The target is a single-stranded DNA-binding protein from Crocinitomicaceae.

Target sequence: MRIQQMNHVNLIGQMSSEPTFVEAGGKKIARFSLSTKETYLDEEGNTKDTKNWHSITAWGRWVPILEQLGTKGQALAIEGRLKSRFYNTNGKRQSFTEIEINDLVIL

Starting antibody Fv: VH: EVKLLESGGGLVKPGGSLKLSCTASGITLKNKLMSWVRQIPEKRLEWVASITAFGSTTYPDSVAGRFTISRDNVRNILYLQMSSLRSEDTALYYCARLNGRNYWGQGTLVTVSS VL: DIVMTQAAFSNPVTLGTSASISCRSTKSIVNEGGITLLYWYLQKPGQSPQLLIYQVSKRASGVPNRFSSSGSGTDFTLRISRVEAEDVGVYYCAQYKDSRPTFGGGTKLEIK

Modelled complex:
Amino acid sequence: MRIQQMNHVNLIGQMSSEPTFVEAGGKKIARFSLSTKETYLDEEGNTKDTKNWHSITAWGRWVPILEQLGTKGQALAIEGRLKSRFYNTNGKRQSFTEIEINDLVIL
Amino acid sequence: EVKLLESGGGLVKPGGSLKLSCTASGITLKNKLMSWVRQIPEKRLEWVASITAFGSTTYPDSVAGRFTISRDNVRNILYLQMSSLRSEDTALYYCARLNGRNYWGQGTLVTVSS
Amino acid sequence: DIVMTQAAFSNPVTLGTSASISCRSTKSIVNEGGITLLYWYLQKPGQSPQLLIYQVSKRASGVPNRFSSSGSGTDFTLRISRVEAEDVGVYYCAQYKDSRPTFGGGTKLEIK
């Protein structure tokens, strides 16, 4: 029996950085940070806010859209998938998680 | 605070050349779409050049082959090299960021006259 | 190229009344993200254009809510309720689809 695997992310938040643009392997790529604010109750029942920052990567048709419309504070809804990116720094392997978008809505 | 300051305008004869500069502060020009837009006083605005985040350049037919947009990312300056100038190129030339937050300089006047 | 067309003059308006300025494009100005890339600028005498409206209906920072804009497809309208003396100038529509901007010829707003 084989289990179907899933990798799916939906976020609604604000751009917390202006996009940067990189060309790698013949692909034009846009990268930016998206912040999401979440509200929860602490141990004592007080309302608290927390903010998370997410690294977003876009390519293809989204790149010119982000070049045209991307700015700090812009509200976005995104759908995408988690992706681990690896790189070496002087013999040390390092990684971080980014979200590669499939779809983007300017809000 | 973002400031765009154009310079290099002046009087030039038809067929001549001129290089405009736009010094930017409060914004880094690297990896940004930047444009030049010109205006005959109190007349139509006309886009004349753009440089993309990736360094690709675009121009309308009216100036293609005569104008070249470029930027110096170290000095944070946008350029417009104009050649084979004609009387119809007489205009106030604006350095502008037309996307995201919108920023315009105050313009530099180019006069092409005998 | 996409041509933006405006009338050169609005009818002169009395202070405190409403004005409307029309703009028409020769082609759709909707990008692949579904955003209509229509912009409105005011240029006051001796000044650079200043952004009023972006993406058809969103007001730029500091723009009073008496400015509004609507439209779809190829037809767009800027409306100014309660026109004030400071609103005098030339209003330009512009489209930025495909990073090849084009501007309307401008509509001059005049006060009676």
């Amino acid at each position: 029996m084989r289990i179907q695997q899933m990798n799916h992310v939906n976020l609604i938040g604000q751009m917390s950085s202006e996009p940067t643009f990189v060309e790698a392997g013949g692909k034009k790529i846009a990268r930016f940070s998206l912040s999401t604010k979440e509200t929860y109750l602490d141990e004592e029942g007080n309302t608290k806010d927390t903010k998370n920052w997410h690294s977003i990567t876009a390519w293809g048709r989204w790149v010119p859209i982000l070049e045209q419309l991307g700015t700090k504070g812009q509200a976005l809804a995104i759908e995408g998938r988690l992706k681990s990116r690896f790189y070496n720094t002087n013999g040390k392997r390092q990684s971080f998680t980014e979200i590669e978008i499939n779809d983007l809505v300017i809000l | 605070e973002v400031k765009l300051l154009e310079s290099g305008g002046g009087l030039v004869k038809p067929g001549g050349s001129l290089k405009l500069s736009c010094t930017a502060s409060g914004i880094t020009l690297k990896n940004k779409l930047m444009s030049w837009v010109r205006q005959i006083p109190e007349k139509r605005l006309e886009w004349v050049a753009s440089i993309t985040a990736f360094g690709s350049t675009t121009y309308p037919d009216s100036v293609a082959g005569r104008f070249t947009i470029s930027r110096d990312n170290v000095r944070n300056i946008l350029y417009l090299q104009m050649s084979s100038l004609r009387s119809e190129d007489t205009a106030l030339y604006y350095c502008a960021r037309l996307n995201g937050r919108n920023y315009w300089g105050q313009g530099t006047l180019v006069t092409v006259s005998s | 190229d996409i041509v933006m067309t405006q009338a050169a003059f609005s009818n002169p308006v009395t202070l405190g009344t409403s004005a409307s300025i029309s703009c028409r494009s020769t082609k759709s100005i909707v990008n692949e993200g579904g955003i209509t890339l229509l912009y409105w600028y005011l240029q006051k005498p001796g000044q650079s254009p200043q952004l009023l409206i972006y993406q058809v209906s969103k007001r730029a920072s500091g723009v009073p809510n008496r400015f509004s804009s609507s439209g779809s497809g190829t037809d767009f309208t800027l409306r100014i309720s309660r026109v004030e003396a400071e609103d005098v100038g030339v209003y330009y529509c512009a489209q930025y689809k495909d990073s090849r901007p084009t501007f309307g010829g401008g509509t001059k707003l005049e006060i009676k």

All structures and effects on binding here are computed, not measured, and reflect how a prediction model judges the interface.

Trial 1 is L:G33A/L:I35V in CDR-L1 (H: and L: mark the antibody chains, each numbered sequentially, and target residues have no prefix). L:G33 only grazes I65, while L:I35 rests against L69 and I106. Predicted affinity increases, and this becomes the parent, the design that further swaps build on. The alanine packs against I65 and the valine keeps both of isoleucine's partners. The added methyl probably improves hydrophobic contact, though neither swap is tested alone.

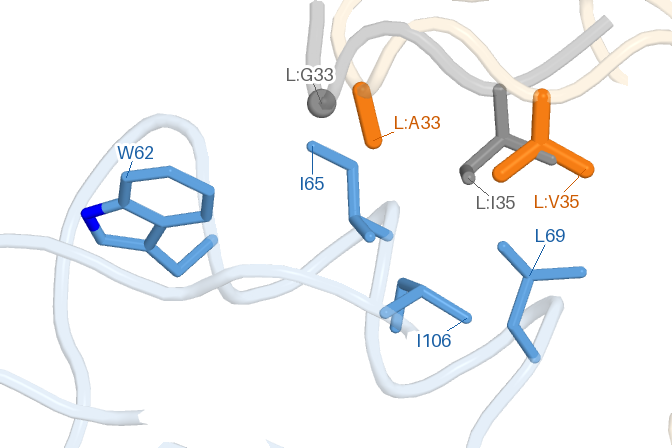
L:G33A and L:I35V near W62, I65, L69 and I106, with old side chains in gray, new ones in orange and target residues in blue. Throughout, dashed lines are the polar contacts of just the one model drawn; the text goes by what most predictions agree on, which may be fewer bonds.

Trial 2 is H:G100S/L:L37F. H:G100, in CDR-H3, shares a backbone hydrogen bond with Q68, which L:L37 in CDR-L1 also touches. The variant scores below the parent. Serine keeps that bond and phenylalanine adds L69, but despite some gains nearby, L:A33 loses I65, L:V35 loses I106 and L:Y96 loses its bond to Q68. The larger ring may be displacing its neighbors.

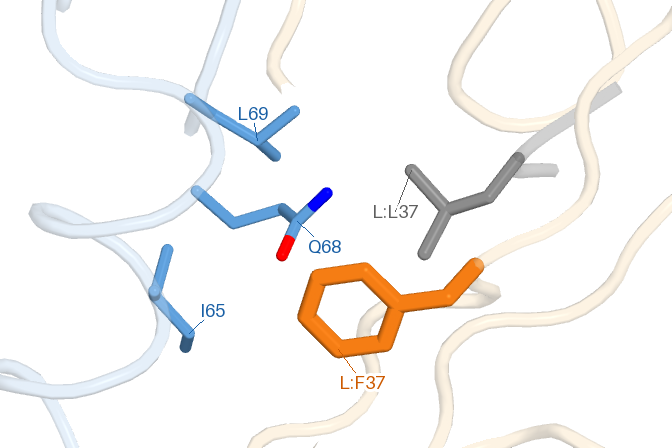
L:L37F with target residues I65, Q68 and L69.

Trial 3 is H:L33F/H:F54P. H:L33 in CDR-H1 leans on E67, and H:F54 in CDR-H2 sits against F21, V22, K28 and V63. Computed binding goes down. H:F33 still meets E67, but proline reaches only F21, and the salt bridge from H:R97 to E18 disappears. Losing the broad aromatic contact plausibly outweighs the polar bonds gained elsewhere.

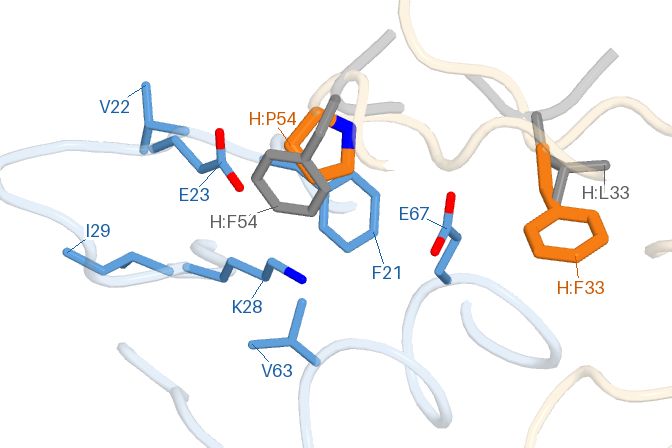
H:L33F and H:F54P among F21, V22, K28, V63 and E67.

Trial 4 is H:T52I/H:G100H. H:T52 in CDR-H2 brushes E67, and H:G100 has its backbone bond to Q68. This pair scores far below the parent. The model cannot place the variant reliably, so there are no contacts to explain the drop.

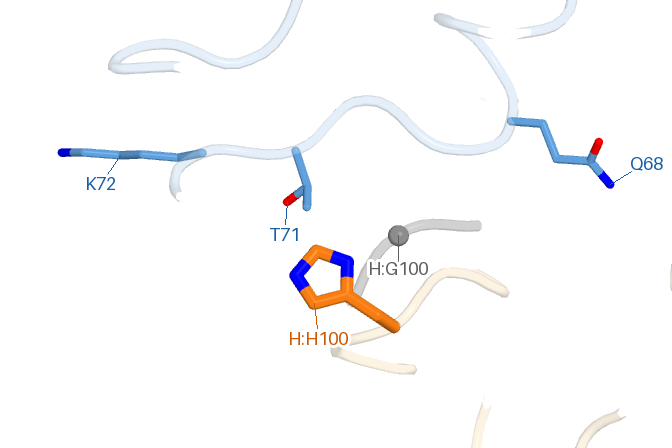
H:G100H laid onto the parent's pose, near Q68, T71 and K72.

Trial 5 is H:F54W alone, enlarging the ring that contacts F21, V22, K28 and V63. The swap is expected to hurt. Tryptophan loses V22 while retaining the others, which suggests that shape matters here as well as aromatic character.

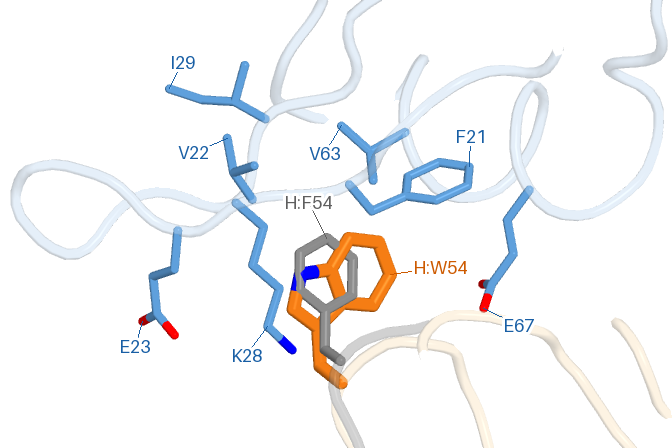
H:F54W beside F21, V22, K28 and V63.

Trial 6 is L:N31H/L:Y96T. L:N31 in CDR-L1 hardly reaches Q68 and L69, and L:Y96 in CDR-L3 has a backbone hydrogen bond to Q68. Computed binding goes up, and both swaps join the parent. Histidine settles against I65, and threonine adds a side-chain hydrogen bond to Q68. L:E32 now contacts W62 and forms a salt bridge with R61. Together these apparently outweigh the losses, which include the bridge from H:R97 to E18.

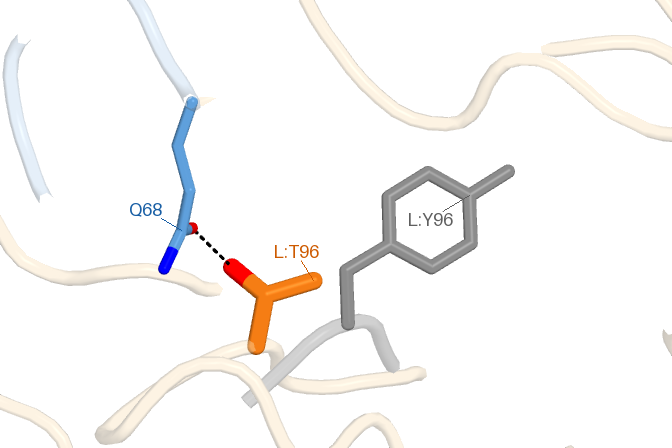
L:Y96T next to target Q68.

Trial 7 is H:L33H/H:A53N. H:L33 touches E67, while H:A53 in CDR-H2 lies against F21 and E67 and makes a backbone hydrogen bond to the latter. Predicted affinity decreases. Both new residues keep those contacts, and only a bond from L:Q55 to Q74 is lost. The contacts explain little, though partly burying more polar groups could be costly.

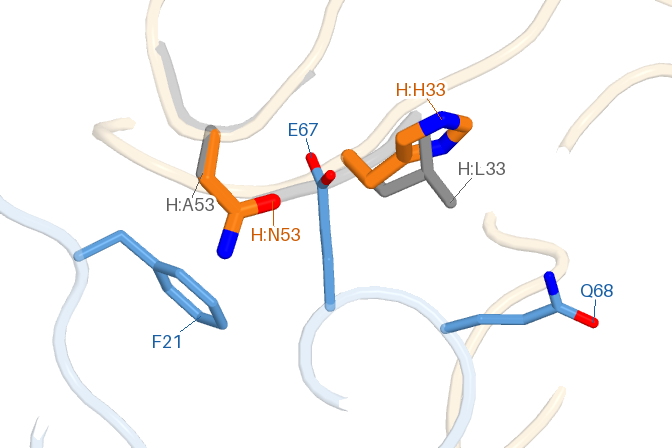
H:L33H and H:A53N with F21, E67 and Q68.

Trial 8 is H:N99L/L:E32I. H:N99 in CDR-H3 bonds to the E67 backbone and touches Q68, while L:E32 contacts W62 and pairs with R61. Computed binding falls sharply. Both replacements preserve the packing, but nonpolar side chains can supply neither the hydrogen bond nor the salt bridge. Either loss could be responsible, and the bond to Q74 goes too.

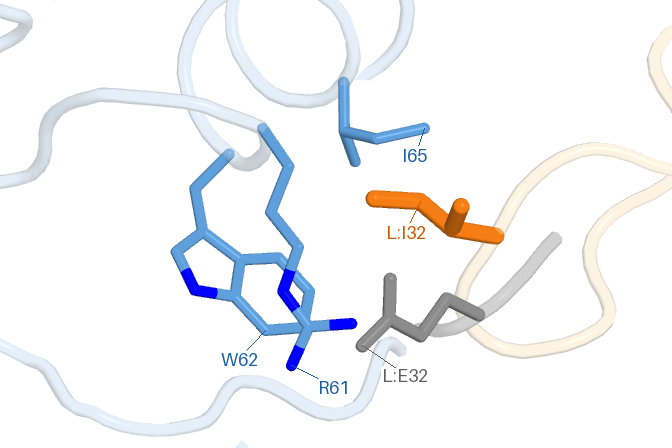
L:E32I beside R61, W62 and I65.

Trial 9 is H:S56D/L:L37S. H:S56 in CDR-H2 hydrogen-bonds to K28, and L:L37 now rests on I65 and L69. The pair is expected to hurt badly, and no dependable binding arrangement emerges. Aspartate near a lysine looks reasonable on paper, so removing leucine's hydrophobic bulk is a tempting explanation, but it remains a guess.

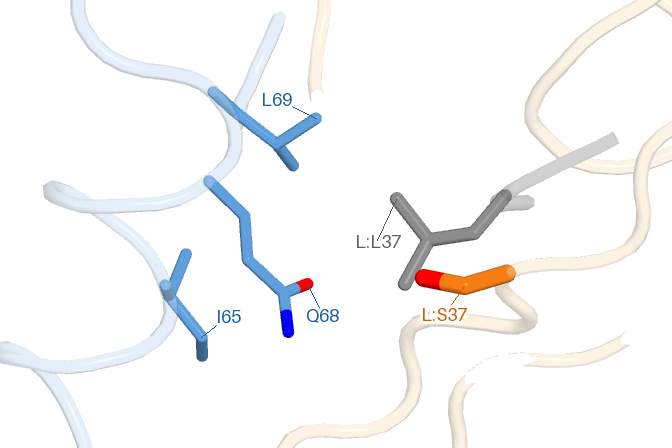
L:L37S near I65, Q68 and L69.

Trial 10 is H:F54T/L:S99N. H:F54 covers F21, V22, K28 and V63, and L:S99 in CDR-L3 hydrogen-bonds to Q68. The result scores far below the parent. Threonine holds only F21, asparagine scarcely reaches Q68, and H:L33 comes off E67. Like proline, threonine seems too small to span the patch, though the light-chain swap may share the blame.

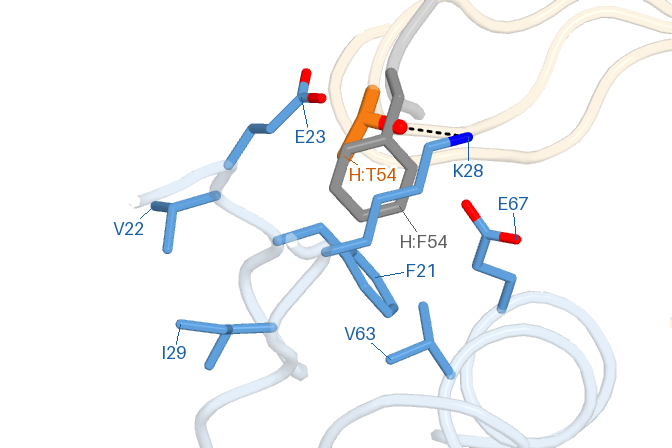
H:F54T with F21, V22, K28 and V63.

Trial 11 is H:F54D, putting a carboxylate in place of the ring on that same patch. Predicted affinity decreases steeply. Aspartate keeps only K28 of the old partners and sits close to the negatively charged E23. Lost hydrophobic packing and charge repulsion probably add up, despite the neighboring lysine.

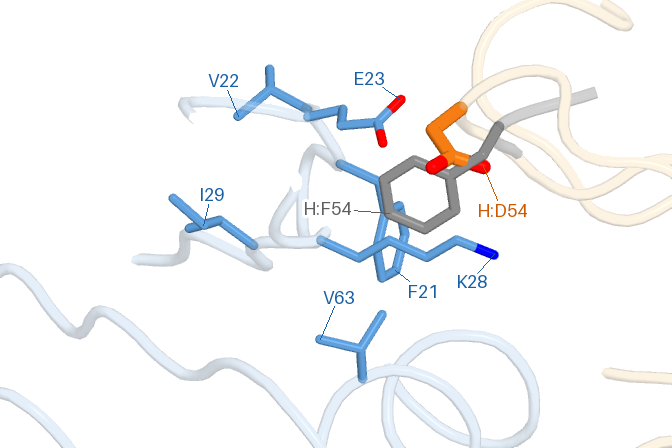
H:F54D among F21, V22, E23, K28 and V63.

Trial 12 is L:T96V, at a threonine that bonds to Q68 through both backbone and side chain. Computed binding goes down. Valine makes neither bond, although L:K97 picks up a backbone bond to Q68. Since valine has nearly threonine's shape, with a methyl replacing the hydroxyl, the comparison suggests that the hydroxyl is useful.

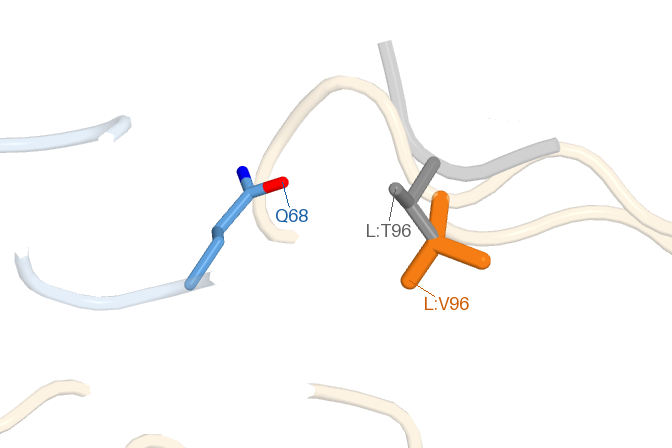
L:T96V next to target Q68.

Trial 13 is H:L33I, moving the branch point of a side chain that touches E67. It scores above the parent and replaces it. Isoleucine reaches both E67 and Q68. Around it, H:N31 gains F21, H:F54 gains E67, and H:R97 bonds to the E67 backbone, so the new shape may seat the heavy-chain loops better. The bond from L:Q55 to Q74 is lost here too, making it a weak explanation for earlier drops.

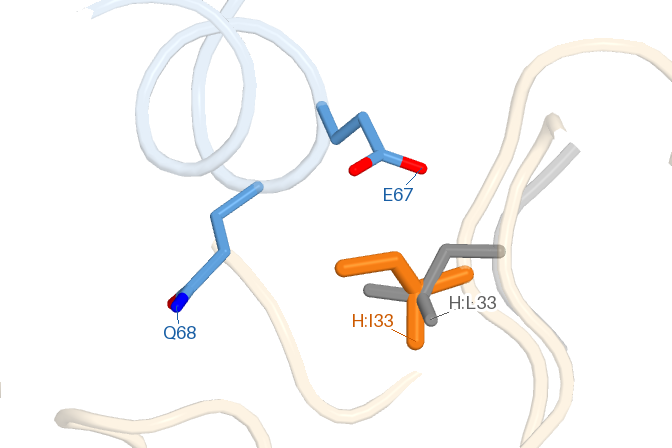
H:L33I with E67 and Q68.

Trial 14 is L:Y39F, removing the hydroxyl from a CDR-L1 tyrosine that only skims L69. The swap is expected to hurt. Phenylalanine has no consistent contact with the target. So small a change in contacts does not explain the result, although the hydroxyl might support the antibody's own structure.

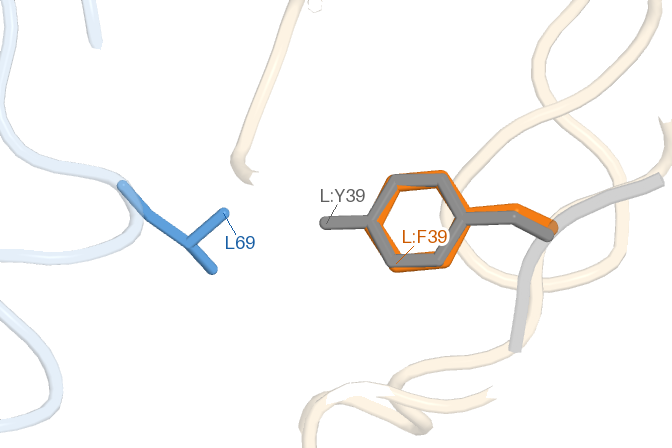
L:Y39F near target L69.

Trial 15 is L:H31N, restoring the starting residue where histidine now lies against W62 and I65. Predicted affinity decreases. Asparagine trades that packing for a hydrogen bond to Q68, while H:R97 loses its bonds to the E67 and Q68 backbone and H:N99 loses its bond to Q68. This isolates one swap from trial 6 and indicates that histidine contributes in its own right, probably through its ring.

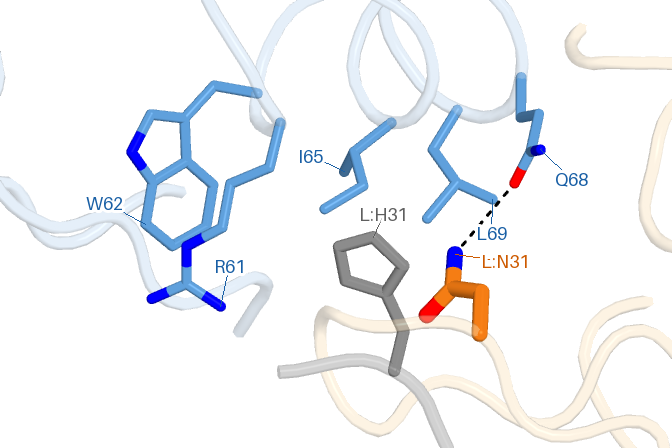
L:H31N among R61, W62, I65, Q68 and L69.

Trial 16 is H:N31D in CDR-H1, where asparagine touches T20 and F21 and bonds to the F21 backbone. The variant scores below the parent. Aspartate keeps these contacts, but despite gains elsewhere, H:R97 loses its bonds to E67 and Q68, and L:E32 loses W62. The local contacts offer no reason, though extra negative charge may suit a site containing E18, E23 and E67 poorly.

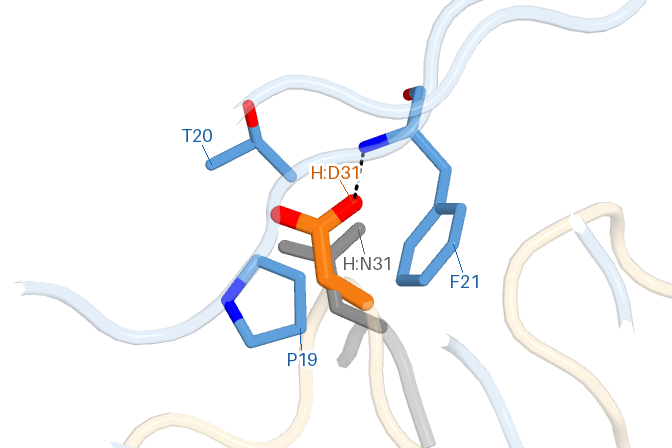
H:N31D beside P19, T20 and F21.

The best design is the parent from trial 13, carrying H:L33I/L:N31H/L:G33A/L:I35V/L:Y96T. It scores far above the start, and its predicted interface is moderately confident.

Final sequence: VH: EVKLLESGGGLVKPGGSLKLSCTASGITLKNKIMSWVRQIPEKRLEWVASITAFGSTTYPDSVAGRFTISRDNVRNILYLQMSSLRSEDTALYYCARLNGRNYWGQGTLVTVSS VL: DIVMTQAAFSNPVTLGTSASISCRSTKSIVHEAGVTLLYWYLQKPGQSPQLLIYQVSKRASGVPNRFSSSGSGTDFTLRISRVEAEDVGVYYCAQTKDSRPTFGGGTKLEIK

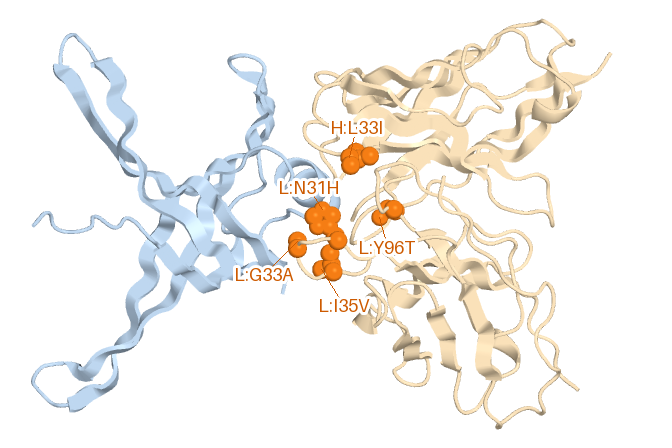
The whole final complex, with the target in pale blue, the binder in pale orange and side chains that differ from the start as orange spheres.

For this target, the predictions favor a binder that surrounds the helical E67 and Q68 with hydrogen bonds and covers the hydrophobic surface on either side. In the center, H:R97 bonds to the target backbone, the H:A53 backbone bonds to E67, and H:N99 and L:T96 bond to Q68. Threonine is preferred to valine at L:96, and isoleucine is the best residue tried at H:33.

On the heavy-chain side, the patch of F21, V22, K28 and V63 favors phenylalanine at H:54, with a neutral H:N31 alongside at T20 and F21. On the light-chain side, the modelled interface has the L:H31 ring against W62 and I65, the acidic L:E32 paired with R61, and L:K58 bonded to the backbone of target L107. The aliphatic L:A33, L:V35 and L:L37 cover I65, L69 and I106 between them.

The predictions argue against aspartate at H:31 or H:54, tryptophan at H:54, and removing the hydroxyl at L:39 or L:96. With less certainty, because the swaps come in pairs, they also disfavor small residues at H:54, replacing H:G100 or L:L37, and trading the polar groups of H:N99 and L:E32 for purely hydrophobic side chains.